Editing a nanobody against the helicase BlpT

The target is the helicase BlpT, or a portion of it: MEVKRKVISMEERDVIQEARTTITLLQTAFSKGFTSSPDALRFEENLDWILRVLSKAKRIDNRLLIELEKFYQTASLLIGLGGLALNEEAFQAWRAYDHWHYEVVKPQLQVYGPTVVL

The starting nanobody, numbered sequentially along its chain, is: DVQLVESGGGLVQPGGSLRLSCAASGFTISDAITGWFRQAPGKEREFIGAILPSPGSTWYAYSEKGRFTISRDNSKNTLYLQMNSLRPEDTAVYYCAALRRDPRTGESYRYWGQGTLVTVSS

Backbone model:
């Protein structure tokens, strides 16, 4: 049985560490320009949550992919519809995560079918 | 050509209920983040909530719990806002919105409907 996988086929990528590194850079940049608006507080909560999830994850599985997708969609909502203002450094970090998410997470979700998002 | 058309607004008494519809064309509604905003006279546009792409969970503004429910009917390509226990301060123009991302550039585009007026008269 062969399952089509859209995984970056290096020897053994540590996807969890890549996610932690990328999201930590975003959090660090966001903290430099942090404001107390409701959207900013919600974004900080999302960053804290996903980093906590990643710190406890042992392997990439559908549950982790769903949490990363939930983080991505919620962040996209806050930045795109909610009007969250990011300073230049934070915006570049967000674009870097956005690129990584579409390269790494989105293809794996398509392989495993629709995700349940809460 | 993306289009969002709201309907269902009107005059309702305090305590009443109203369901707004947003018919989408030019894209598949379940592929985008879609949501509702309102703008009361003299105020800035206020986020109510959104529904995420399929399978689609809802996300509500911190202040908008309990009275409003967002749902989507993919077969009709339509977003809904159910509003219950309406109050005079809910009087506003209600807007449907969609956020769509271009995966090639990573840029997102925001689309708006024309709005539908809800008046809650005391």
């Amino acid at each position: 049985m062969e399952v089509k996988r859209k995984v970056i086929s290096m020897e053994e990528r540590d996807v969890i560490q890549e996610a932690r590194t990328t999201i930590t850079l975003l959090q660090t940049a966001f903290s430099k320009g942090f404001t107390s608006s409701p959207d900013a507080l919600r974004f900080e909560e999302n960053l804290d949550w996903i980093l906590r999830v990643l710190s406890k994850a042992k392997r990439i599985d559908n549950r982790l992919l769903i949490e990363l997708e939930k983080f991505y969609q919620t962040a996209s909502l806050l930045i795109g519809l909610g009007g969250l203002a990011l300073n230049e450094e934070a915006f570049q970090a967000w674009r870097a995560y956005d690129h990584w998410h579409y390269e790494v997470v989105k293809p794996q979700l398509q392989v495993y079918g629709p995700t349940v998002v809460l | 050509d993306v289009q969002l058309v709201e309907s269902g607004g009107g005059l309702v008494q305090p305590g009443g209920s109203l369901r707004l519809s947003c018919a989408a064309s030019g894209f598949t509604i379940s592929d985008a983040i879609t949501g509702w905003f309102r703008q009361a006279p003299g105020k800035e546009r206020e986020f109510i909530g959104a529904i995420l792409p399929s399978p689609g969970s809802t996300w509500y503004a911190y202040s908008e719990k309990g009275r409003f429910t967002i749902s989507r009917d993919n077969s009709k390509n339509t977003l809904y806002l159910q509003m219950n226990s309406l109050r005079p301060e809910d009087t506003a123009v209600y807007y449907c919105a969609a956020l769509r991302r271009d995966p090639r550039t990573g840029e997102s585009y925001r689309y708006w409907g024309q709005g539908t007026l809800v008046t809650v008269s005391s």

All structures and outcomes here are computational predictions, and binding has not been measured.

Step 1 makes L52F+P53N+R101I in the nanobody, and the design ranks far lower than the start. Originally, binder Leu52 and Pro53 rest against target Gln73, with Leu52 also reaching target Leu77, while binder Arg101 forms a salt bridge with target Asp98. The variant cannot be placed reliably on the target. Losing the charge pair is a plausible cause, but the three edits cannot be separated.

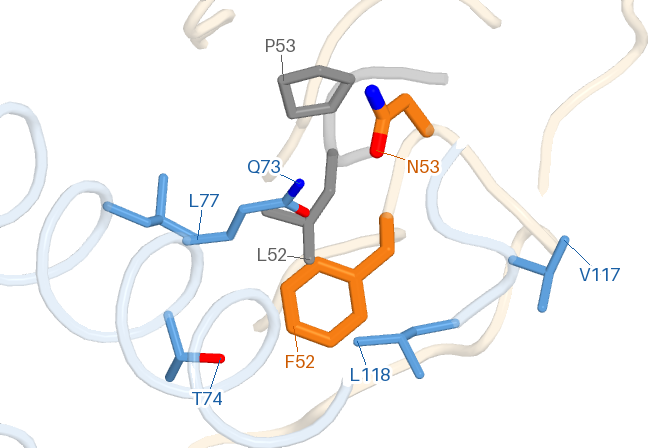
L52F and P53N near target Gln73 and Leu77, with old side chains in gray, new ones in orange and target residues in blue. Only one of the repeated predictions is pictured each time, with dashes for its possible hydrogen bonds; the description keeps to bonds found in a majority of the models.

Step 2 applies P53V to the starting design, and predicted affinity increases. Binder Pro53, in CDR2, simply leans on target Gln73, whereas Val53 hydrogen-bonds to it through the backbone. Replacing proline frees a backbone NH and relaxes the local geometry, which may permit this bond. Binder Tyr62 also gains contact with target Arg42 and a hydrogen bond to target Glu45. This design becomes the current lead.

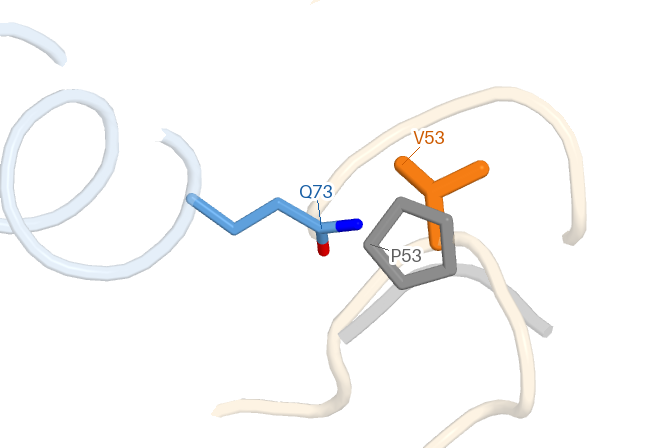
P53V beside target Gln73.

In step 3, W59Y is expected to hurt. Binder Trp59 lies across target Arg42, Thr74, Leu77 and Leu78. Tyrosine adds a hydrogen bond to Arg42 but no longer reaches Thr74, and binder Tyr60 and Tyr62 lose their hydrogen bonds to the target. The broader indole ring probably fills this partly hydrophobic surface better, and tryptophan stays.

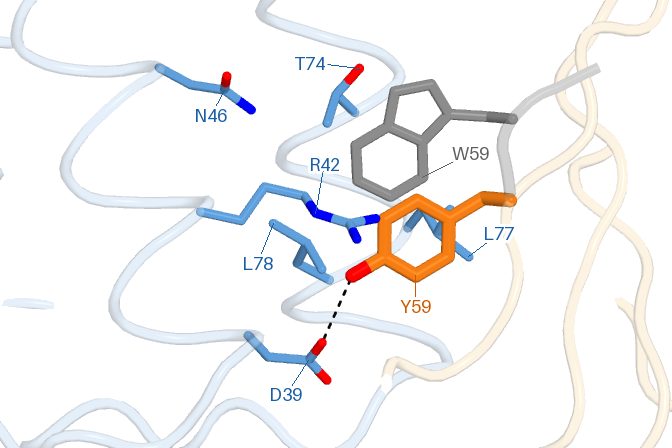
W59Y among target Arg42, Thr74, Leu77 and Leu78.

Step 4 combines S54L+S57F+E107G, which ranks far below the current lead. The two serines only graze the target. In their place, binder Leu54 meets target Glu69, and binder Phe57 meets target Ile66 and Lys70. However, the nanobody shifts, binder Gly107 makes no lasting contact, and its neighbour Gly106 loses a backbone hydrogen bond to target Arg95. The new packing apparently fails to offset the disruption.

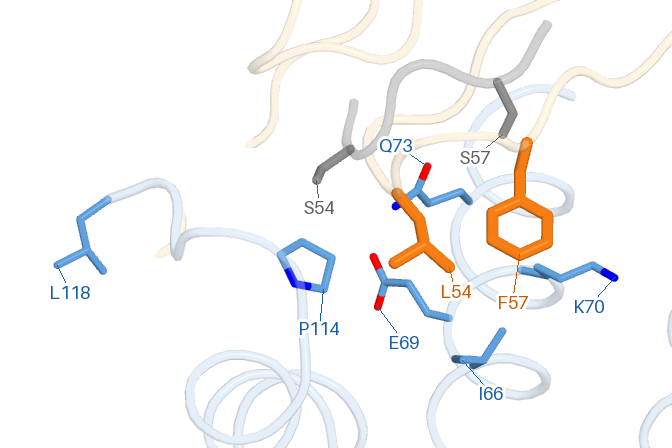
S54L and S57F near target Ile66, Glu69, Lys70 and Gln73.

Step 5, E107Q, leaves the ranking essentially unchanged. Glutamate and glutamine both just brush target Arg95, so the negative charge seems to contribute little here. The edit is not kept.

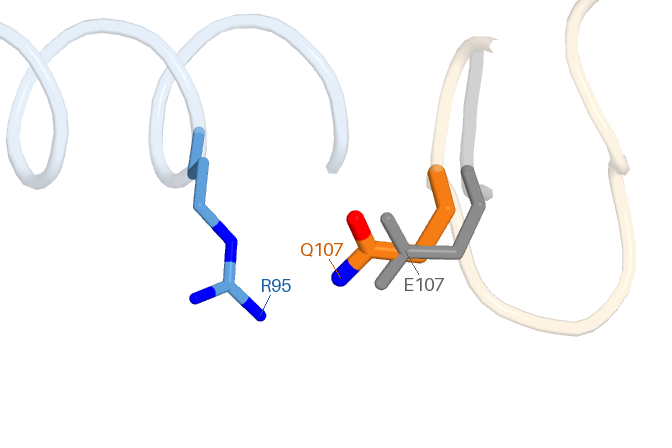
E107Q beside target Arg95.

With P55R+W59F+L99A in step 6, predicted affinity decreases sharply. In the current lead, binder Pro55 touches target Val117 and Leu118, binder Trp59 covers the patch around target Leu77, and binder Leu99 sits against target Ser76, Gly80 and Leu81. No dependable complex emerges for the variant. Shrinking two hydrophobic side chains may remove too much buried surface, although the new arginine could also be responsible.

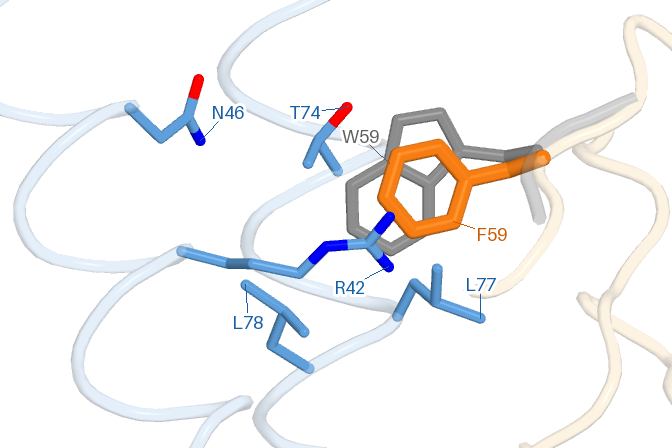
W59F among target Arg42, Thr74, Leu77 and Leu78.

Step 7 introduces S57F+S108F+R110K, and the result is expected to be a stronger binder. Where the serines offered little, binder Phe57 now lies against target Ile66 and Lys70, and binder Phe108 against target Ser76. Binder Lys110 gives up arginine's hydrogen bond to the backbone of target Gly80 and most of its contact with target Leu81, which binder Ala97 and Trp112 now touch. Added nonpolar packing may explain the gain, though no single edit can be credited. All three join P53V in the current lead.

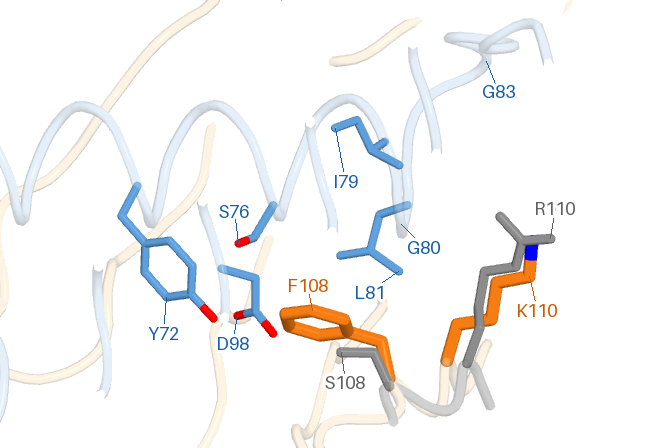
R110K and S108F near target Ser76, Gly80 and Leu81.

Step 8, F57M+A98V+K110R, is predicted to weaken binding. Binder Met57 loses the ring's contacts with target Ile66 and Lys70, and binder Val98 finds no stable partner. Binder Arg110 recovers its hold on target Gly80 and Leu81, while binder Ala97 and Trp112 let go of Leu81. This suggests that arginine competes with them for that surface, but the lost aromatic ring may matter as much.

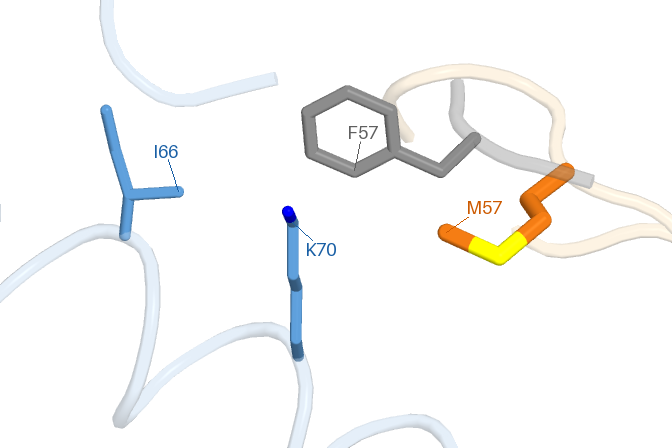
F57M beside target Ile66 and Lys70.

Step 9 makes T105S, and the design ranks far lower. Binder Thr105 only skims target Arg95, and serine has no persistent contact. Elsewhere, binder Trp59 loses target Leu77 and binder Phe37 gains target Gly82. The local contacts do not explain so large a drop.

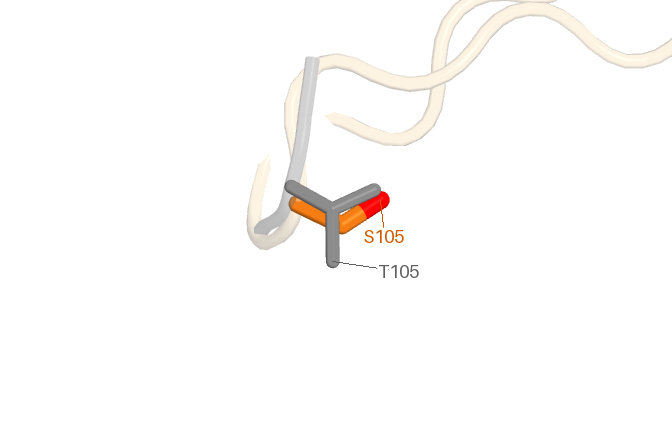
T105S, with no target residue close enough to be drawn.

In step 10, L99F is expected to hurt considerably. Binder Leu99, in CDR3, fits against target Ser76, Gly80 and Leu81. Phenylalanine loses the Gly80 contact, and binder Ala97 parts from Leu81. A glycine leaves a shallow hollow on a helix, which a branched leucine probably fills better than a flat ring.

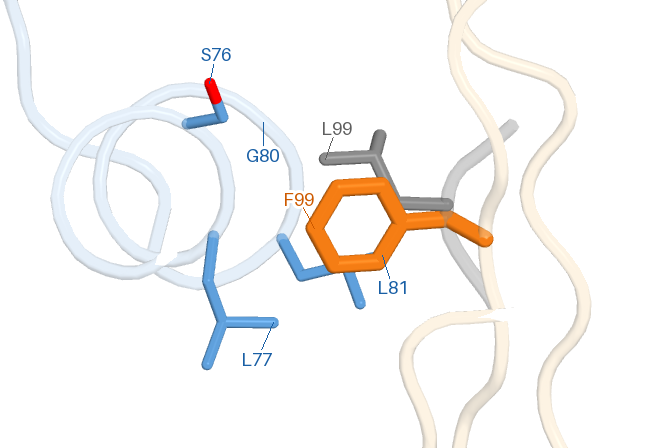
L99F against target Ser76, Leu77, Gly80 and Leu81.

Step 11 tries P55G, and predicted affinity decreases greatly. Binder Pro55 has only glancing contact with target Glu69 and Gln73, as glycine does with target Leu118. Nearby, however, binder Ser54 loses its backbone hydrogen bond to Gln73, and binder Phe57 leaves target Ile66. Proline's rigidity may hold these neighbours in position.

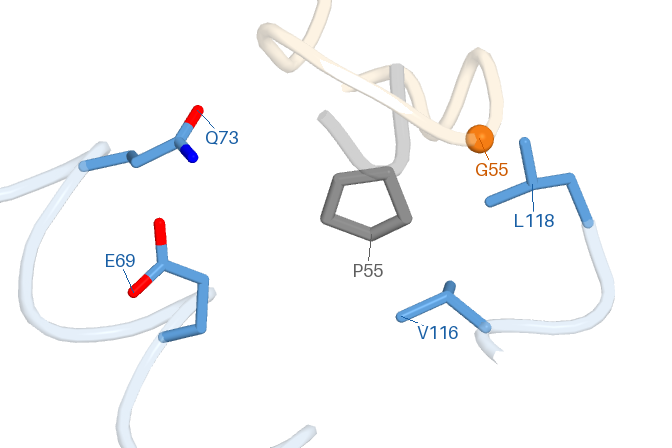
P55G near target Glu69, Gln73, Val116 and Leu118.

Step 12 tries P55L, giving what is expected to be a much weaker binder. Leucine makes only marginal contacts, including target Ile66 and Pro114, and the nanobody settles differently. Binder Ser54 again loses its bond to target Gln73, while binder Phe57 and Trp59 lose target Lys70 and Arg42, respectively. Since neither a flexible nor a bulky residue substitutes for proline, its contribution is probably loop shape.

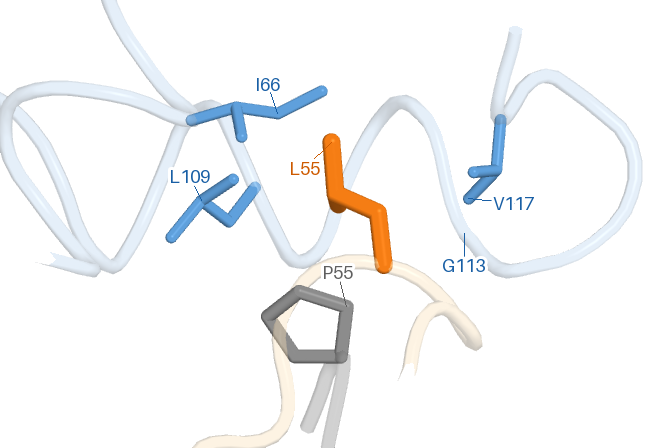
P55L near target Ile66, Leu109, Gly113 and Val117, with the old binder laid onto the new pose.

Step 13, L99N, ranks far lower than the current lead. Leucine's fit against target Ser76, Gly80 and Leu81 gives way to a complex too uncertain to interpret. Asparagine is similar in size but polar, so together with L99F this suggests that the site needs both hydrophobicity and a particular shape.

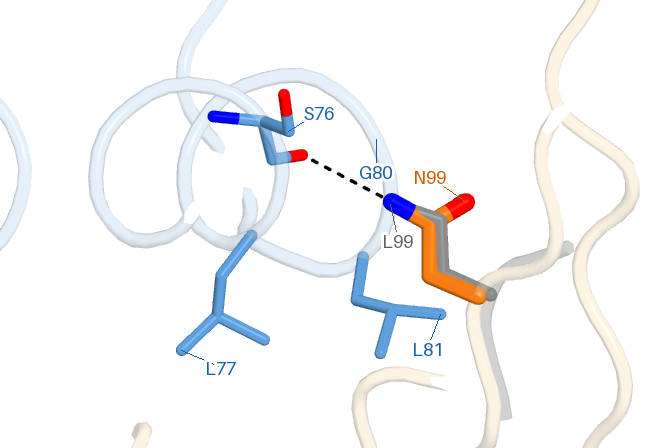
L99N near target Ser76, Leu77, Gly80 and Leu81.

Step 14 combines I33M+V53N+L99W and is predicted to weaken binding severely. The edits replace binder Ile33, which touches target Gln73 and Leu77, binder Val53, whose backbone bonds to Gln73, and the leucine over target Gly80. The variant has no reliable docking arrangement. A poor fit for tryptophan would agree with the other edits at position 99, but its effect is not isolated.

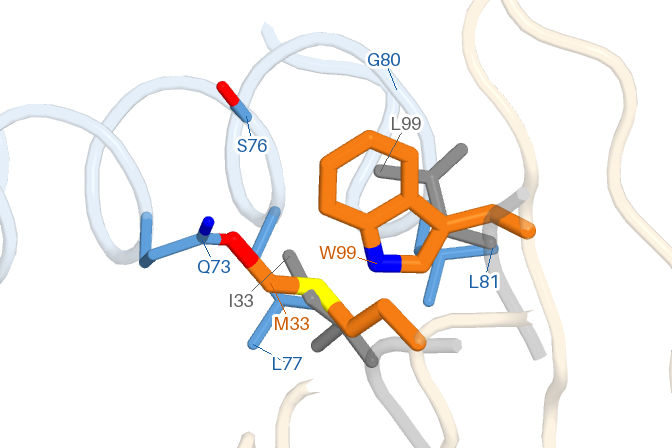
L99W and I33M near target Gln73, Leu77, Gly80 and Leu81.

Step 15 makes L52G, and the design ranks far higher. Binder Leu52 presses on target Gln73, which glycine scarcely reaches. With the side chain gone, binder Ala50, Val53 and Phe57 gain contacts with target Leu77, Gln73 and Glu69, respectively, although binder Trp59 and Phe108 give up some packing. Removing bulk, or freeing the backbone, may let CDR2 settle more closely on the target helix. L52G enters the current lead.

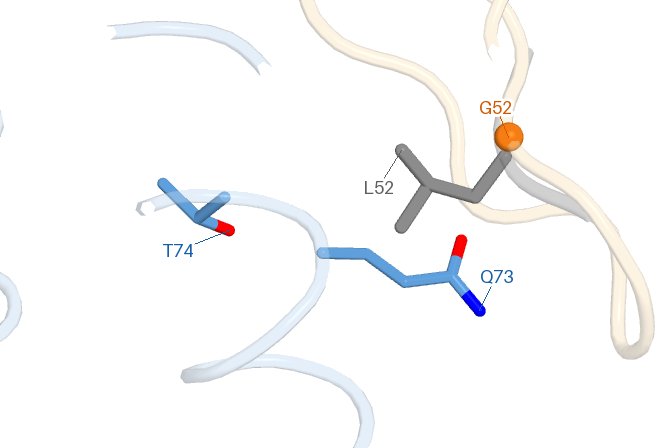
L52G beside target Gln73 and Thr74.

Step 16 follows with G52S, and predicted affinity decreases. Serine both touches and hydrogen-bonds to target Gln73, and binder Ile33 and Phe108 gain contact with target Ser76, so the contacts do not account for the decline. The loop may prefer a conformation that glycine adopts more easily. Gly52 is retained.

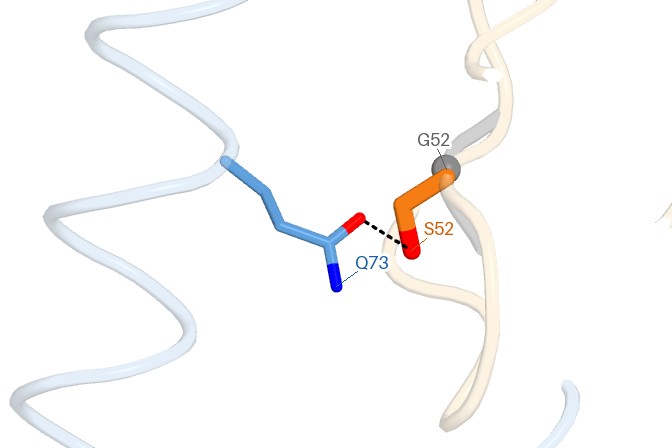
G52S beside target Gln73.

Step 17, V53P+S54L+F108W, ranks about level with the current lead. Binder Pro53 loses the backbone hydrogen bond to target Gln73, while binder Leu54 keeps its own and adds packing against target Glu69, Lys70, Gln73 and Val111. Binder Trp108 lies on target Tyr72 and Ser76, where phenylalanine touched target Asp98, and binder Phe57 loses target Ile66 and Glu69. Gains and losses appear to cancel, and the edits are not kept.

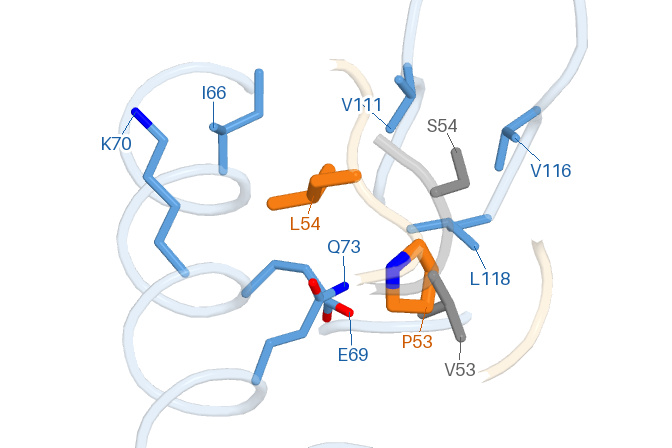
S54L and V53P near target Glu69, Lys70, Gln73 and Val111.

The best design overall comes from step 15. It carries L52G+P53V+S57F+S108F+R110K, ranks far higher than the start and has a confidently predicted interface. Its sequence is: DVQLVESGGGLVQPGGSLRLSCAASGFTISDAITGWFRQAPGKEREFIGAIGVSPGFTWYAYSEKGRFTISRDNSKNTLYLQMNSLRPEDTAVYYCAALRRDPRTGEFYKYWGQGTLVTVSS

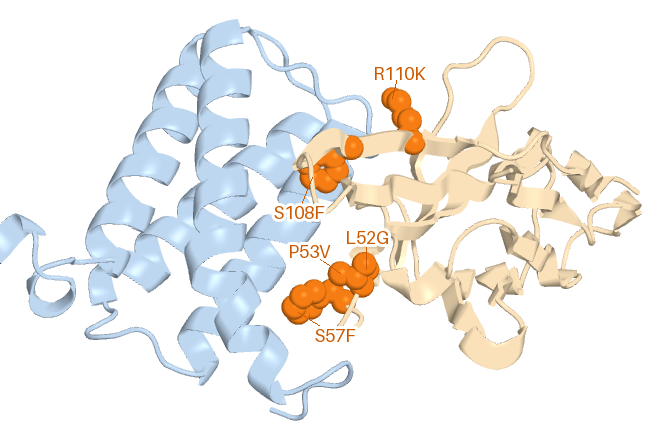
The whole final complex, with the target in pale blue, the binder in pale orange and side chains that differ from the start as orange spheres.

The predictions favor a binder that covers the target helix around Leu77, Gly80 and Leu81 with nonpolar side chains, here binder Ile33, Phe37, Phe47, Ala50, Trp59, Ala97 and Leu99. Leucine is preferred at 99 over an aromatic or polar residue, and tryptophan at 59 over tyrosine. Polar contacts flank this core: binder Tyr60 and Tyr62 hydrogen-bond to target Arg42 and Glu45, and binder Arg101 pairs with target Asp98.

In the binder's CDR2, they favor glycine at 52, valine at 53 and proline at 55, a combination that presents backbone hydrogen bonds to target Gln73. Phenylalanines at binder positions 57 and 108 with lysine at 110 are supported as a set. The changes to avoid are adding a side chain at binder position 52 and replacing binder Pro55, Trp59, Leu99 or Thr105, even though the proline and threonine make little direct contact with the target.